The target was a Rieske domain-containing protein from Tetrapoda.

Target sequence: MDPEISEQDEEKKKYTSVCVGREEDIRKSERMTAVVHDREVVIFYHKGEYHAMDIRCYHSGGPLHLGEIEDFNGQSCIVCPWHKYKITLATGEGLYQSINPKDPSAKPKWCSKGVKQRIHTVKVDNGNIYVTLSKEPFKCDSDYYATGEFKVIQSSS

Starting minibinder sequence: GEKLRKFIKEVLKVNGIDYDDENSDIVEVQIEVEPEEDDDGERWYDIYVYIYYKDGSVDMFPFTIEEEYYELLQ

Backbone model:
């Protein structure tokens, strides 16, 4: 019997927590990037809370770590620098303003496309920041840019 | 088409951008439409409005329109 690492063992390994740095490392910039089990993530520290998500925007793979954090409808969002998509830090939802074509001068309503960006768990222990990748079974659009399939496709033009 | 362009013009005006003003520094507006569908079959249309200025700079304003609203603009 060959002593191979099973696919189930590799899958379970990718959900173990990984130390990505110390709190003092993120304090000034209030953001950092990391690779957690071959997945690129960004960690934001905002209003006393840590948030981790896939680094590439769900829409076209834009670099979220270069975006600005703004509040929309009482929710803190990272704004992708490429197409200005608004992604809630807490839940990874794509926010937009709905405008009724029959009354375009009316106050727009904030709406959500649902969860688009995968959120990962952040915990702090003894000043160390740990990230655990999400194992939630639902599909997130950001998964496309976080897998090796995108990296292969991205090299062709 | 024409209904969508009129709608976008009005939304831009509400946001302080009037590209029909001959005194504006806007030289061109281009509109791209990208359909989006989630796994549940719910659909949106992402609209990208590119605004070109005399100094060569370009702004992009995204809009997301639900399918029901987009159909009103066809």
């Amino acid at each position: 019997m060959d002593p191979e690492i099973s696919e189930q063992d590799e899958e379970k390994k990718k959900y173990t927590s990984v130390c990505v740095g110390r709190e003092e490392d993120i304090r000034k910039s209030e953001r950092m990037t990391a690779v957690v089990h071959d997945r690129e993530v960004v960690i934001f520290y905002h209003k006393g809370e840590y948030h981790a998500m896939d680094i590439r925007c769900y829409h076209s793979g834009g670099p979220l770590h270069l975006g600005e954090i703004e509040d929309f409808n009482g929710q803190s969002c990272i704004v992708c620098p490429w197409h200005k998509y608004k992604i809630t830090l807490a839940t990874g939802e794509g926010l937009y303003q709905s405008i009724n074509p029959k009354d375009p001068s009316a106050k727009p309503k904030w709406c959500s496309k649902g969860v688009k960006q995968r959120i990962h768990t952040v915990k702090v222990d003894n000043g160390n920041i740990y990230v655990t990748l999400s194992k939630e079974p639902f599909k997130c659009d950001s998964d496309y840019y976080a897998t090796g399939e995108f990296k292969v496709i991205q090299s062709s033009s | 088409g024409e209904k969508l362009r009129k709608f976008i013009k009005e939304v831009l005006k509400v946001n302080g951008i009037d590209y029909d003003d001959e005194n504006s520094d806007i030289v061109e507006v281009q509109i791209e439409v990208e359909p989006e569908e989630d796994d549940d079959g719910e659909r949106w249309y992402d609209i990208y409005v590119y605004i070109y200025y005399k100094d060569g700079s370009v702004d992009m304003f995204p809009f997301t329109i639900e399918e029901e609203y987009y159909e009103l603009l066809q």

All structures and effects on binding described here were computed rather than measured, and they may be mistaken.

The first variant was V14H+L73I. Binder V14, in helix 1, rested against target S105, and L73, in helix 2, against target P101. The pair was predicted to be severely damaging. No reliable complex emerged, so neither the bulkier, polar histidine nor the β-branched isoleucine could be singled out.

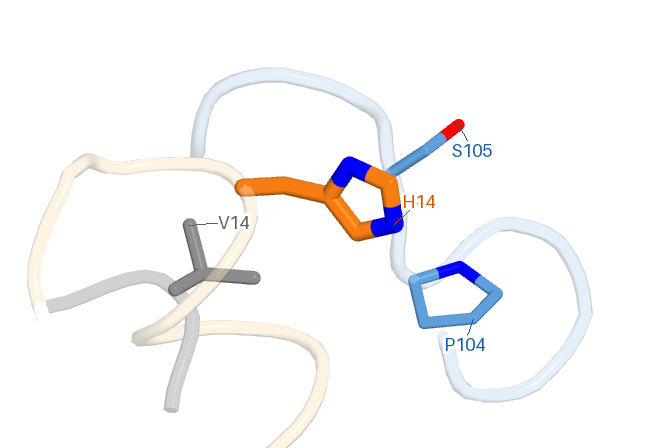
V14H near target P104 and S105, with the old side chain gray, the new one orange and target residues blue. In every panel, a dashed line is a polar contact in that particular model; the text follows the consensus of the predictions, so the two can differ.

In D38Y+Y69H, the strand 1 aspartate had only grazed target K116, while the helix 2 tyrosine had covered target I99, N100 and P101. This variant underperformed in silico. Y38 hydrogen-bonded to target K113 and touched K116, but binder E36 lost its salt bridge to that K116, and H69 did not reach target I99. These losses may have outweighed the new contacts.

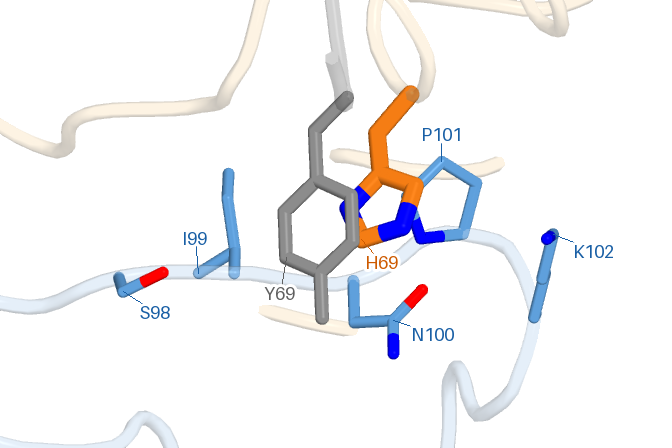
Y69H beside target S98 to K102.

E36F+Y69R replaced the same tyrosine along with a strand 1 glutamate that formed salt bridges to target K113 and K116. It underperformed badly in silico, with no trustworthy binding arrangement. Removing an acid beside two lysines and placing a charge near nonpolar residues were both plausible causes.

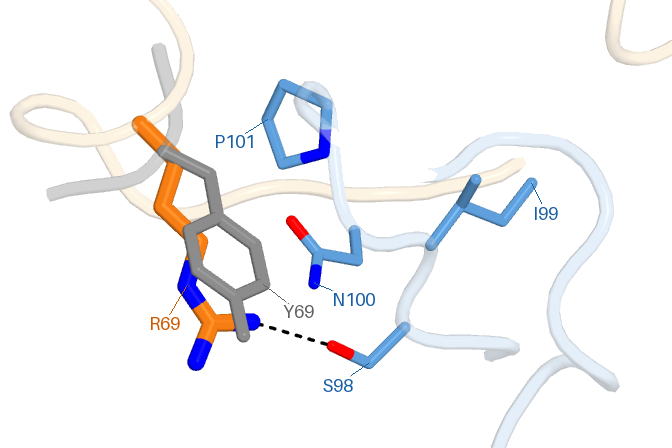
Y69R beside target S98 to P101.

F7L+D39E changed a helix 1 phenylalanine lying against target I99, P101 and P104, and a loop aspartate that skimmed target K139. The combination was predicted to be highly damaging, and its placement was uncertain. Because D39E kept its charge at a marginal contact, losing the broad aromatic ring seemed the likelier problem.

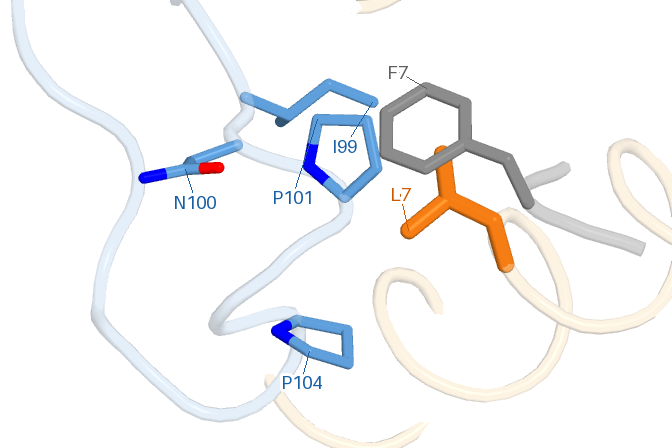
F7L among target I99, N100, P101 and P104.

P62L altered a strand 3 proline that touched target K84. It was predicted to be advantageous and became the parent sequence. L62 reached target Y85 as well as K84, and binder M60 also gained contact with that lysine. Leucine probably filled the space better, and it restored a backbone NH, which generally suits a strand.

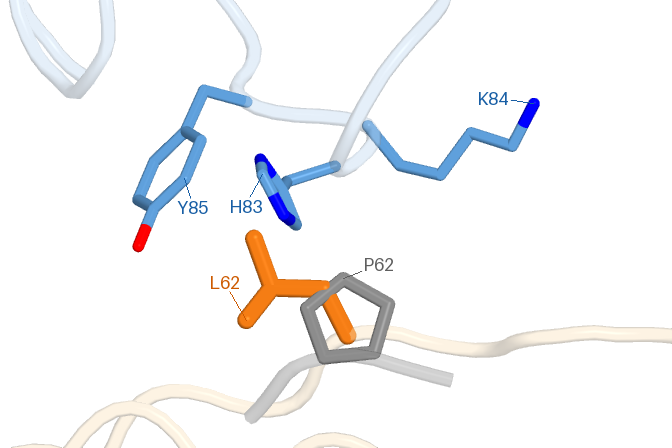
P62L beside target H83, K84 and Y85.

N15Y enlarged a helix 1 residue that had no lasting contact with the target. The variant underperformed the parent sequence in silico. Y15 hydrogen-bonded to target Q97 and leaned on P108, but binder E36 lost both salt bridges. The binder may have shifted, trading established contacts for less useful ones.

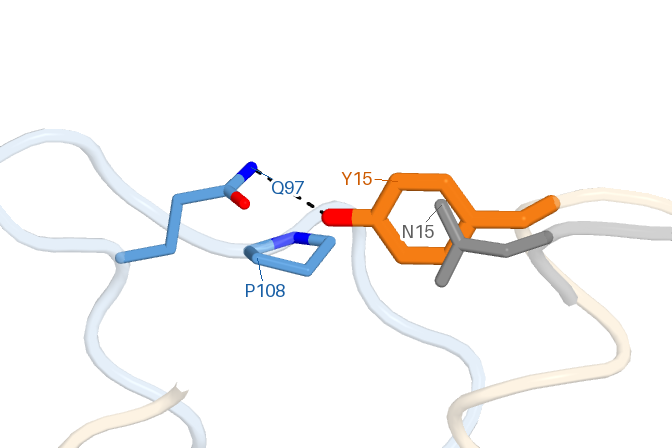
N15Y with target Q97 and P108.

In M60L+Y69L, the strand 3 methionine had lain against target H83 and K84, and the tyrosine against target I99 to P101. The prediction was strongly damaging, and no dependable complex was obtained. Both positions stayed hydrophobic, which suggested that shape mattered at one or both.

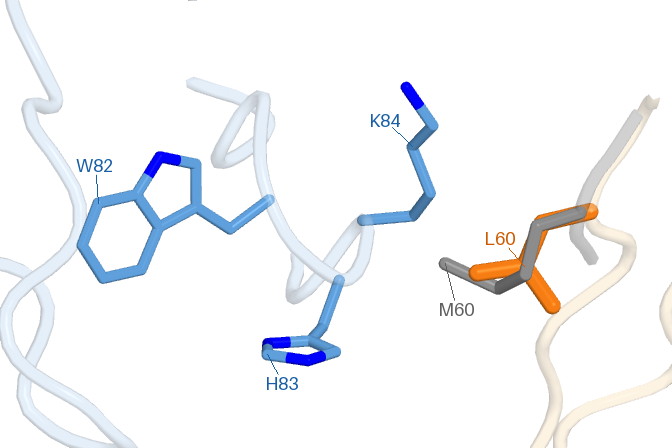
M60L near target W82, H83 and K84, with the variant superimposed on the earlier design's pose.

E66Y+Y69S combined another replacement of that tyrosine with a change to a strand 3 glutamate hydrogen-bonded to target Y96 and S98. It underperformed by a wide margin in silico. Y66 made neither hydrogen bond and only brushed target Y96, S69 retained only target P101, and binder E36 lost its salt bridges. Polar pairing and nonpolar coverage were lost together, and both probably contributed.

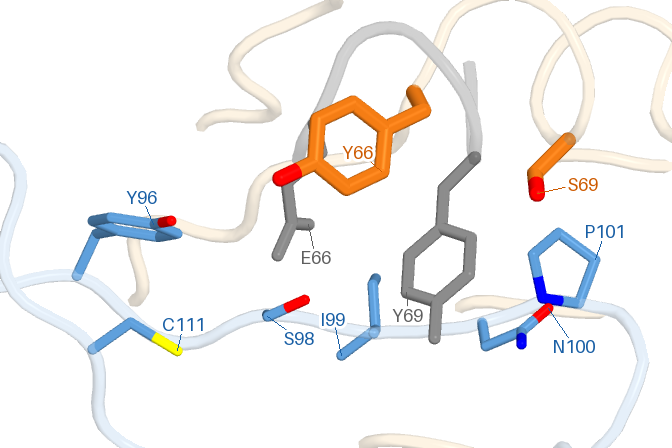
Y69S and E66Y with target Y96, S98 to P101 and C111.

F7V shortened the side chain that spanned target I99, P101 and P104. This change was predicted to be damaging. Valine reached only target P101, and although binder F63 and T64 picked up contacts around target Q97, binder E36 again lost its salt bridges. Made alone, the change supported the need for a large side chain at position 7.

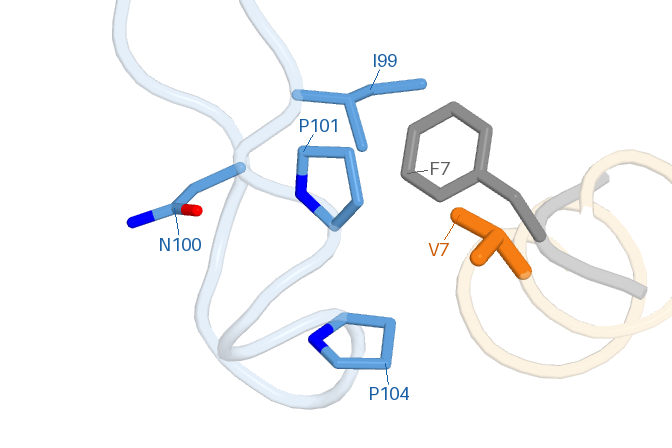
F7V among target I99, N100, P101 and P104.

V14L+D46N changed the valine touching target S105 and a strand 2 aspartate that hydrogen-bonded to target Y85 and formed a salt bridge with K113. In silico it fell far below the parent sequence and could not be placed reliably. Asparagine cannot form a salt bridge, which offered one explanation, though the larger residue at position 14 could also have interfered.

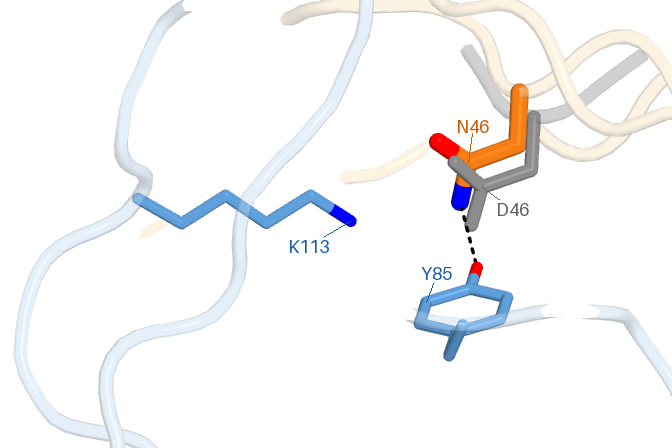
D46N with target Y85 and K113.

Y69H+L73I altered two helix 2 residues that shared target P101, with the tyrosine also contacting target I99 and N100. The pair was predicted to be damaging. I73 kept its proline contact, but H69 again missed target I99, while binder E10 left target P104 and binder E36 separated from target K113. The smaller, more polar ring may have covered this loop less well.

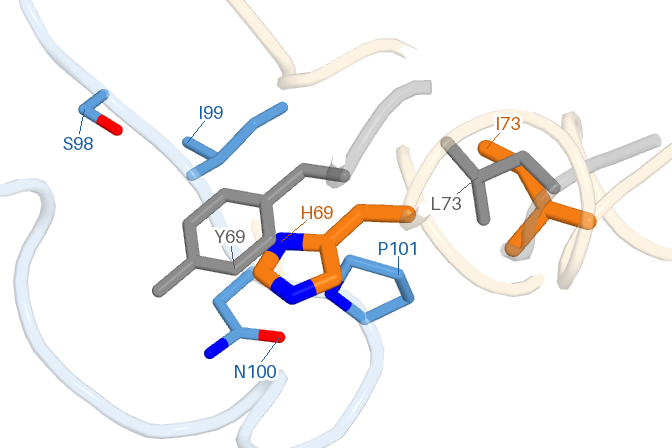
Y69H and L73I beside target S98 to P101.

In E42R+I65L, the strand 2 glutamate had no persistent target contact, and the strand 3 isoleucine just reached target I99. The variant outperformed the parent sequence in silico, and both changes were carried forward. R42 lightly touched target Y96, S112 and K113, L65 stayed marginal, and binder T64 lost contact with target K113. These contacts did not explain the gain.

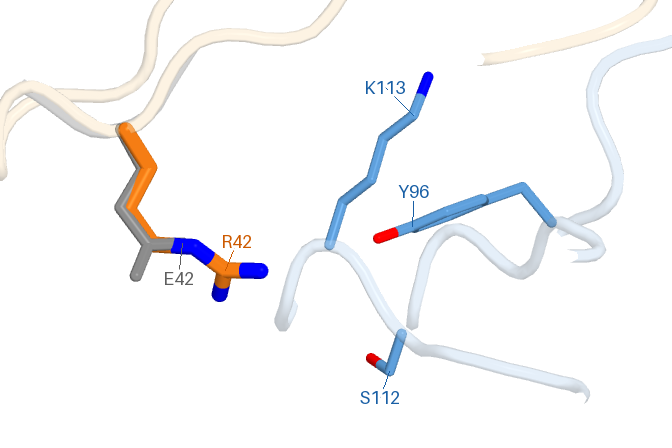
E42R near target Y96, S112 and K113.

E36Q+D46F replaced both acids paired with target K113, which also engaged target K116 and Y85, respectively. It was predicted to be very damaging, leaving no credible binding arrangement. Neither replacement carried a charge, so the target lysines had probably lost important partners.

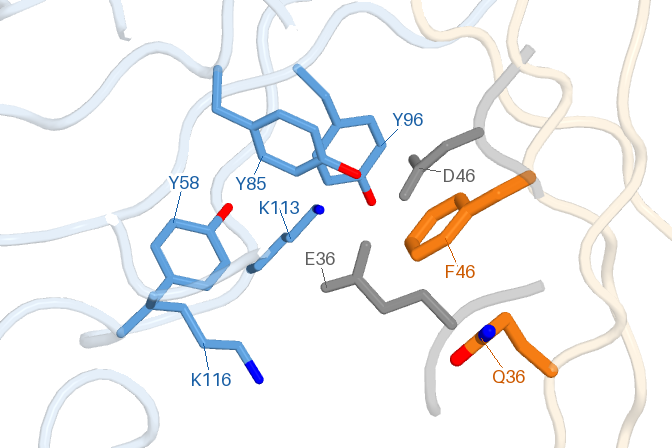
D46F and E36Q with target Y58, Y85, Y96, K113 and K116.

Y48F+M60L changed a strand 2 tyrosine that hydrogen-bonded to target H59 and Y85 and lay against H83 and Y85, together with the methionine beside target H83 and K84. The combination was predicted to be advantageous and became the parent sequence. F48 gave up the hydrogen bonds but kept the ring contacts, L60 kept both neighbors, and binder T64 regained target K113. This patch seemed to favor nonpolar fit, although neither change could be credited alone. The result also pointed to Y69L as the likelier liability in M60L+Y69L.

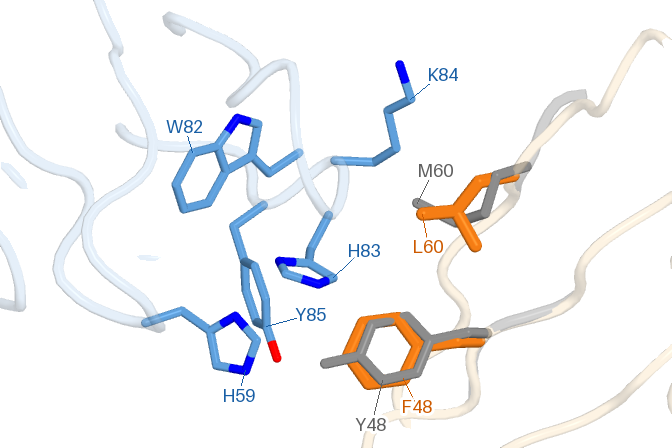
Y48F and M60L with target H59 and W82 to Y85.

F7K+L65V changed the phenylalanine over target I99, P101 and P104 and the leucine at the edge of target I99. It underperformed in silico. K7 kept target I99 and P101 and hydrogen-bonded to the D103 backbone, but missed P104. V65 remained peripheral, and binder E10 and V14 lost their contacts. A flexible, charged chain was probably a poor substitute for the ring.

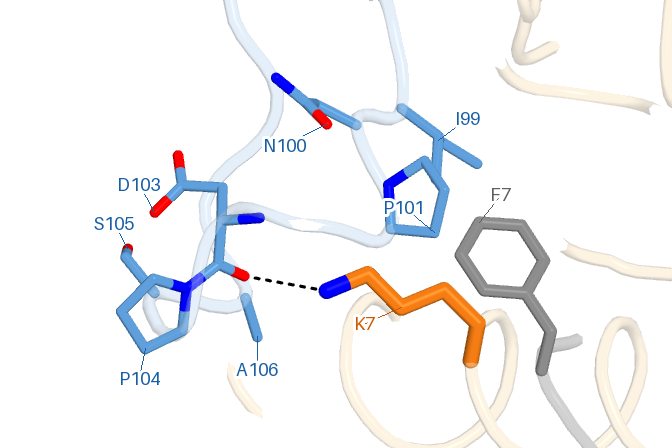
F7K with target I99 to P101 and D103 to A106.

In E10G+L62Y, the helix 1 glutamate had rested on target P104, and the leucine on target K84 and Y85. The variant underperformed heavily in silico. Y62 kept those neighbors and added a hydrogen bond to target K113, but G10 made no stable contact, binder V14 left target S105, and binder D46 lay less closely against target Y85. Glycine may have weakened the helix, or tyrosine may have crowded D46.

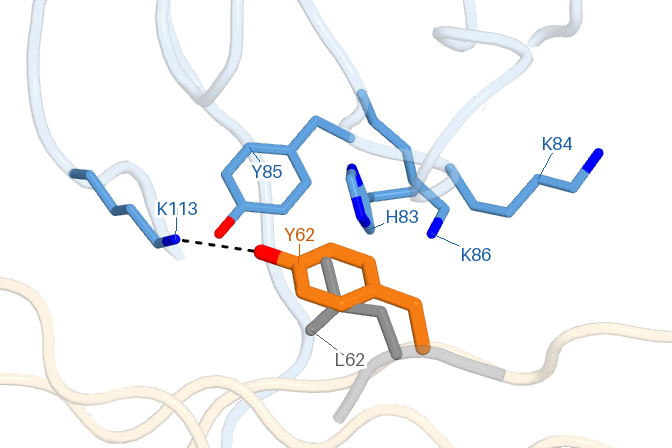
L62Y with target H83 to K86 and K113.

D39E+D55S changed two loop aspartates, the first skimming target K139 and the second lacking a regular partner. The pair was predicted to be tolerated, with no clear gain, and the parent sequence was kept. Contacts at both positions were unchanged, consistent with peripheral roles. This strengthened the suspicion that F7L had driven the result of F7L+D39E.

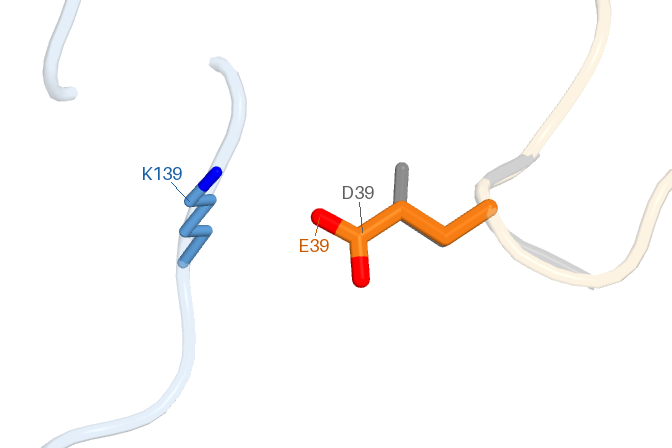
D39E near target K139.

N15Y+D21S changed a helix 1 asparagine and a loop aspartate, neither in steady contact with the target. It performed about as well as the parent sequence in silico and was not adopted. Y15 now only grazed target Q97, and S21 gained no partner. The earlier penalty for N15Y may therefore have depended on the surrounding sequence.

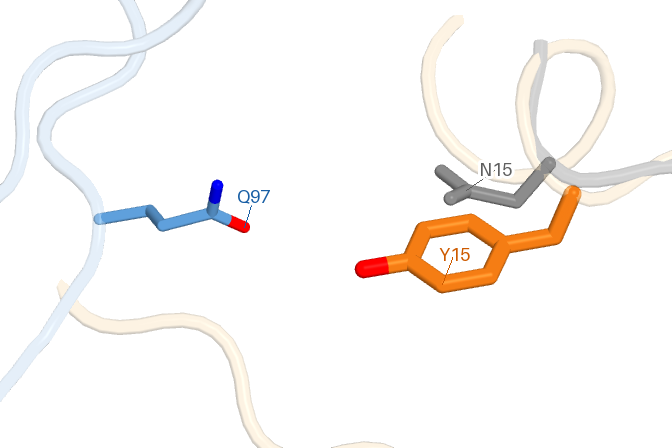
N15Y near target Q97.

The best design carried E42R+Y48F+M60L+P62L+I65L. It far outperformed the starting sequence in silico, and its interface was predicted with confidence.

Final sequence: GEKLRKFIKEVLKVNGIDYDDENSDIVEVQIEVEPEEDDDGRRWYDIFVYIYYKDGSVDLFLFTLEEEYYELLQ

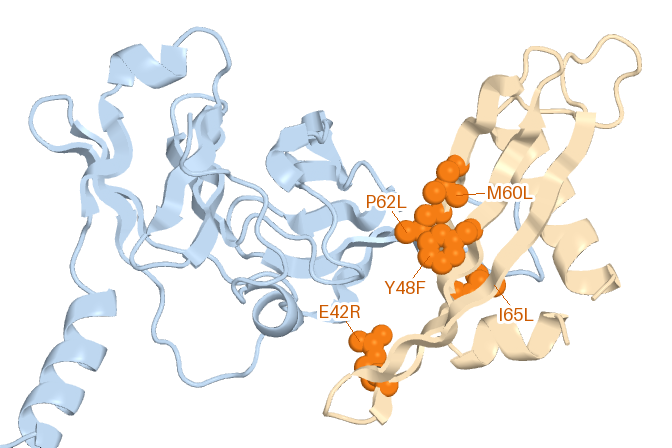
The final complex, with the target pale blue, the binder pale orange and side chains that differ from the start as orange spheres.

Overall, the predictions favored nonpolar side chains against target H83, K84 and Y85, supplied by binder F48, L60 and L62. Leucine over proline at position 62 was the only gain traced to a single change. Along the target loop from I99 to S105, they favored the large aromatic rings of binder F7 and Y69, supported by E10, V11, V14, L72 and L73. Every variant replacing either ring did worse, although only F7V was tested alone.

The models also favored acids at binder positions 36 and 46, facing target K113 and K116, and hydrogen bonding from binder E66 to target Y96 and S98, though these were only changed alongside other positions. Binder W44 and T64 lay against target Y96 and K113, and binder E34 hydrogen-bonded to target H59, but none of the three was varied. The changes to avoid, by these predictions, were shrinking or charging the two aromatic anchors, neutralizing the acids beside the lysines, and adding bulky residues that gained a hydrogen bond while existing contacts were lost.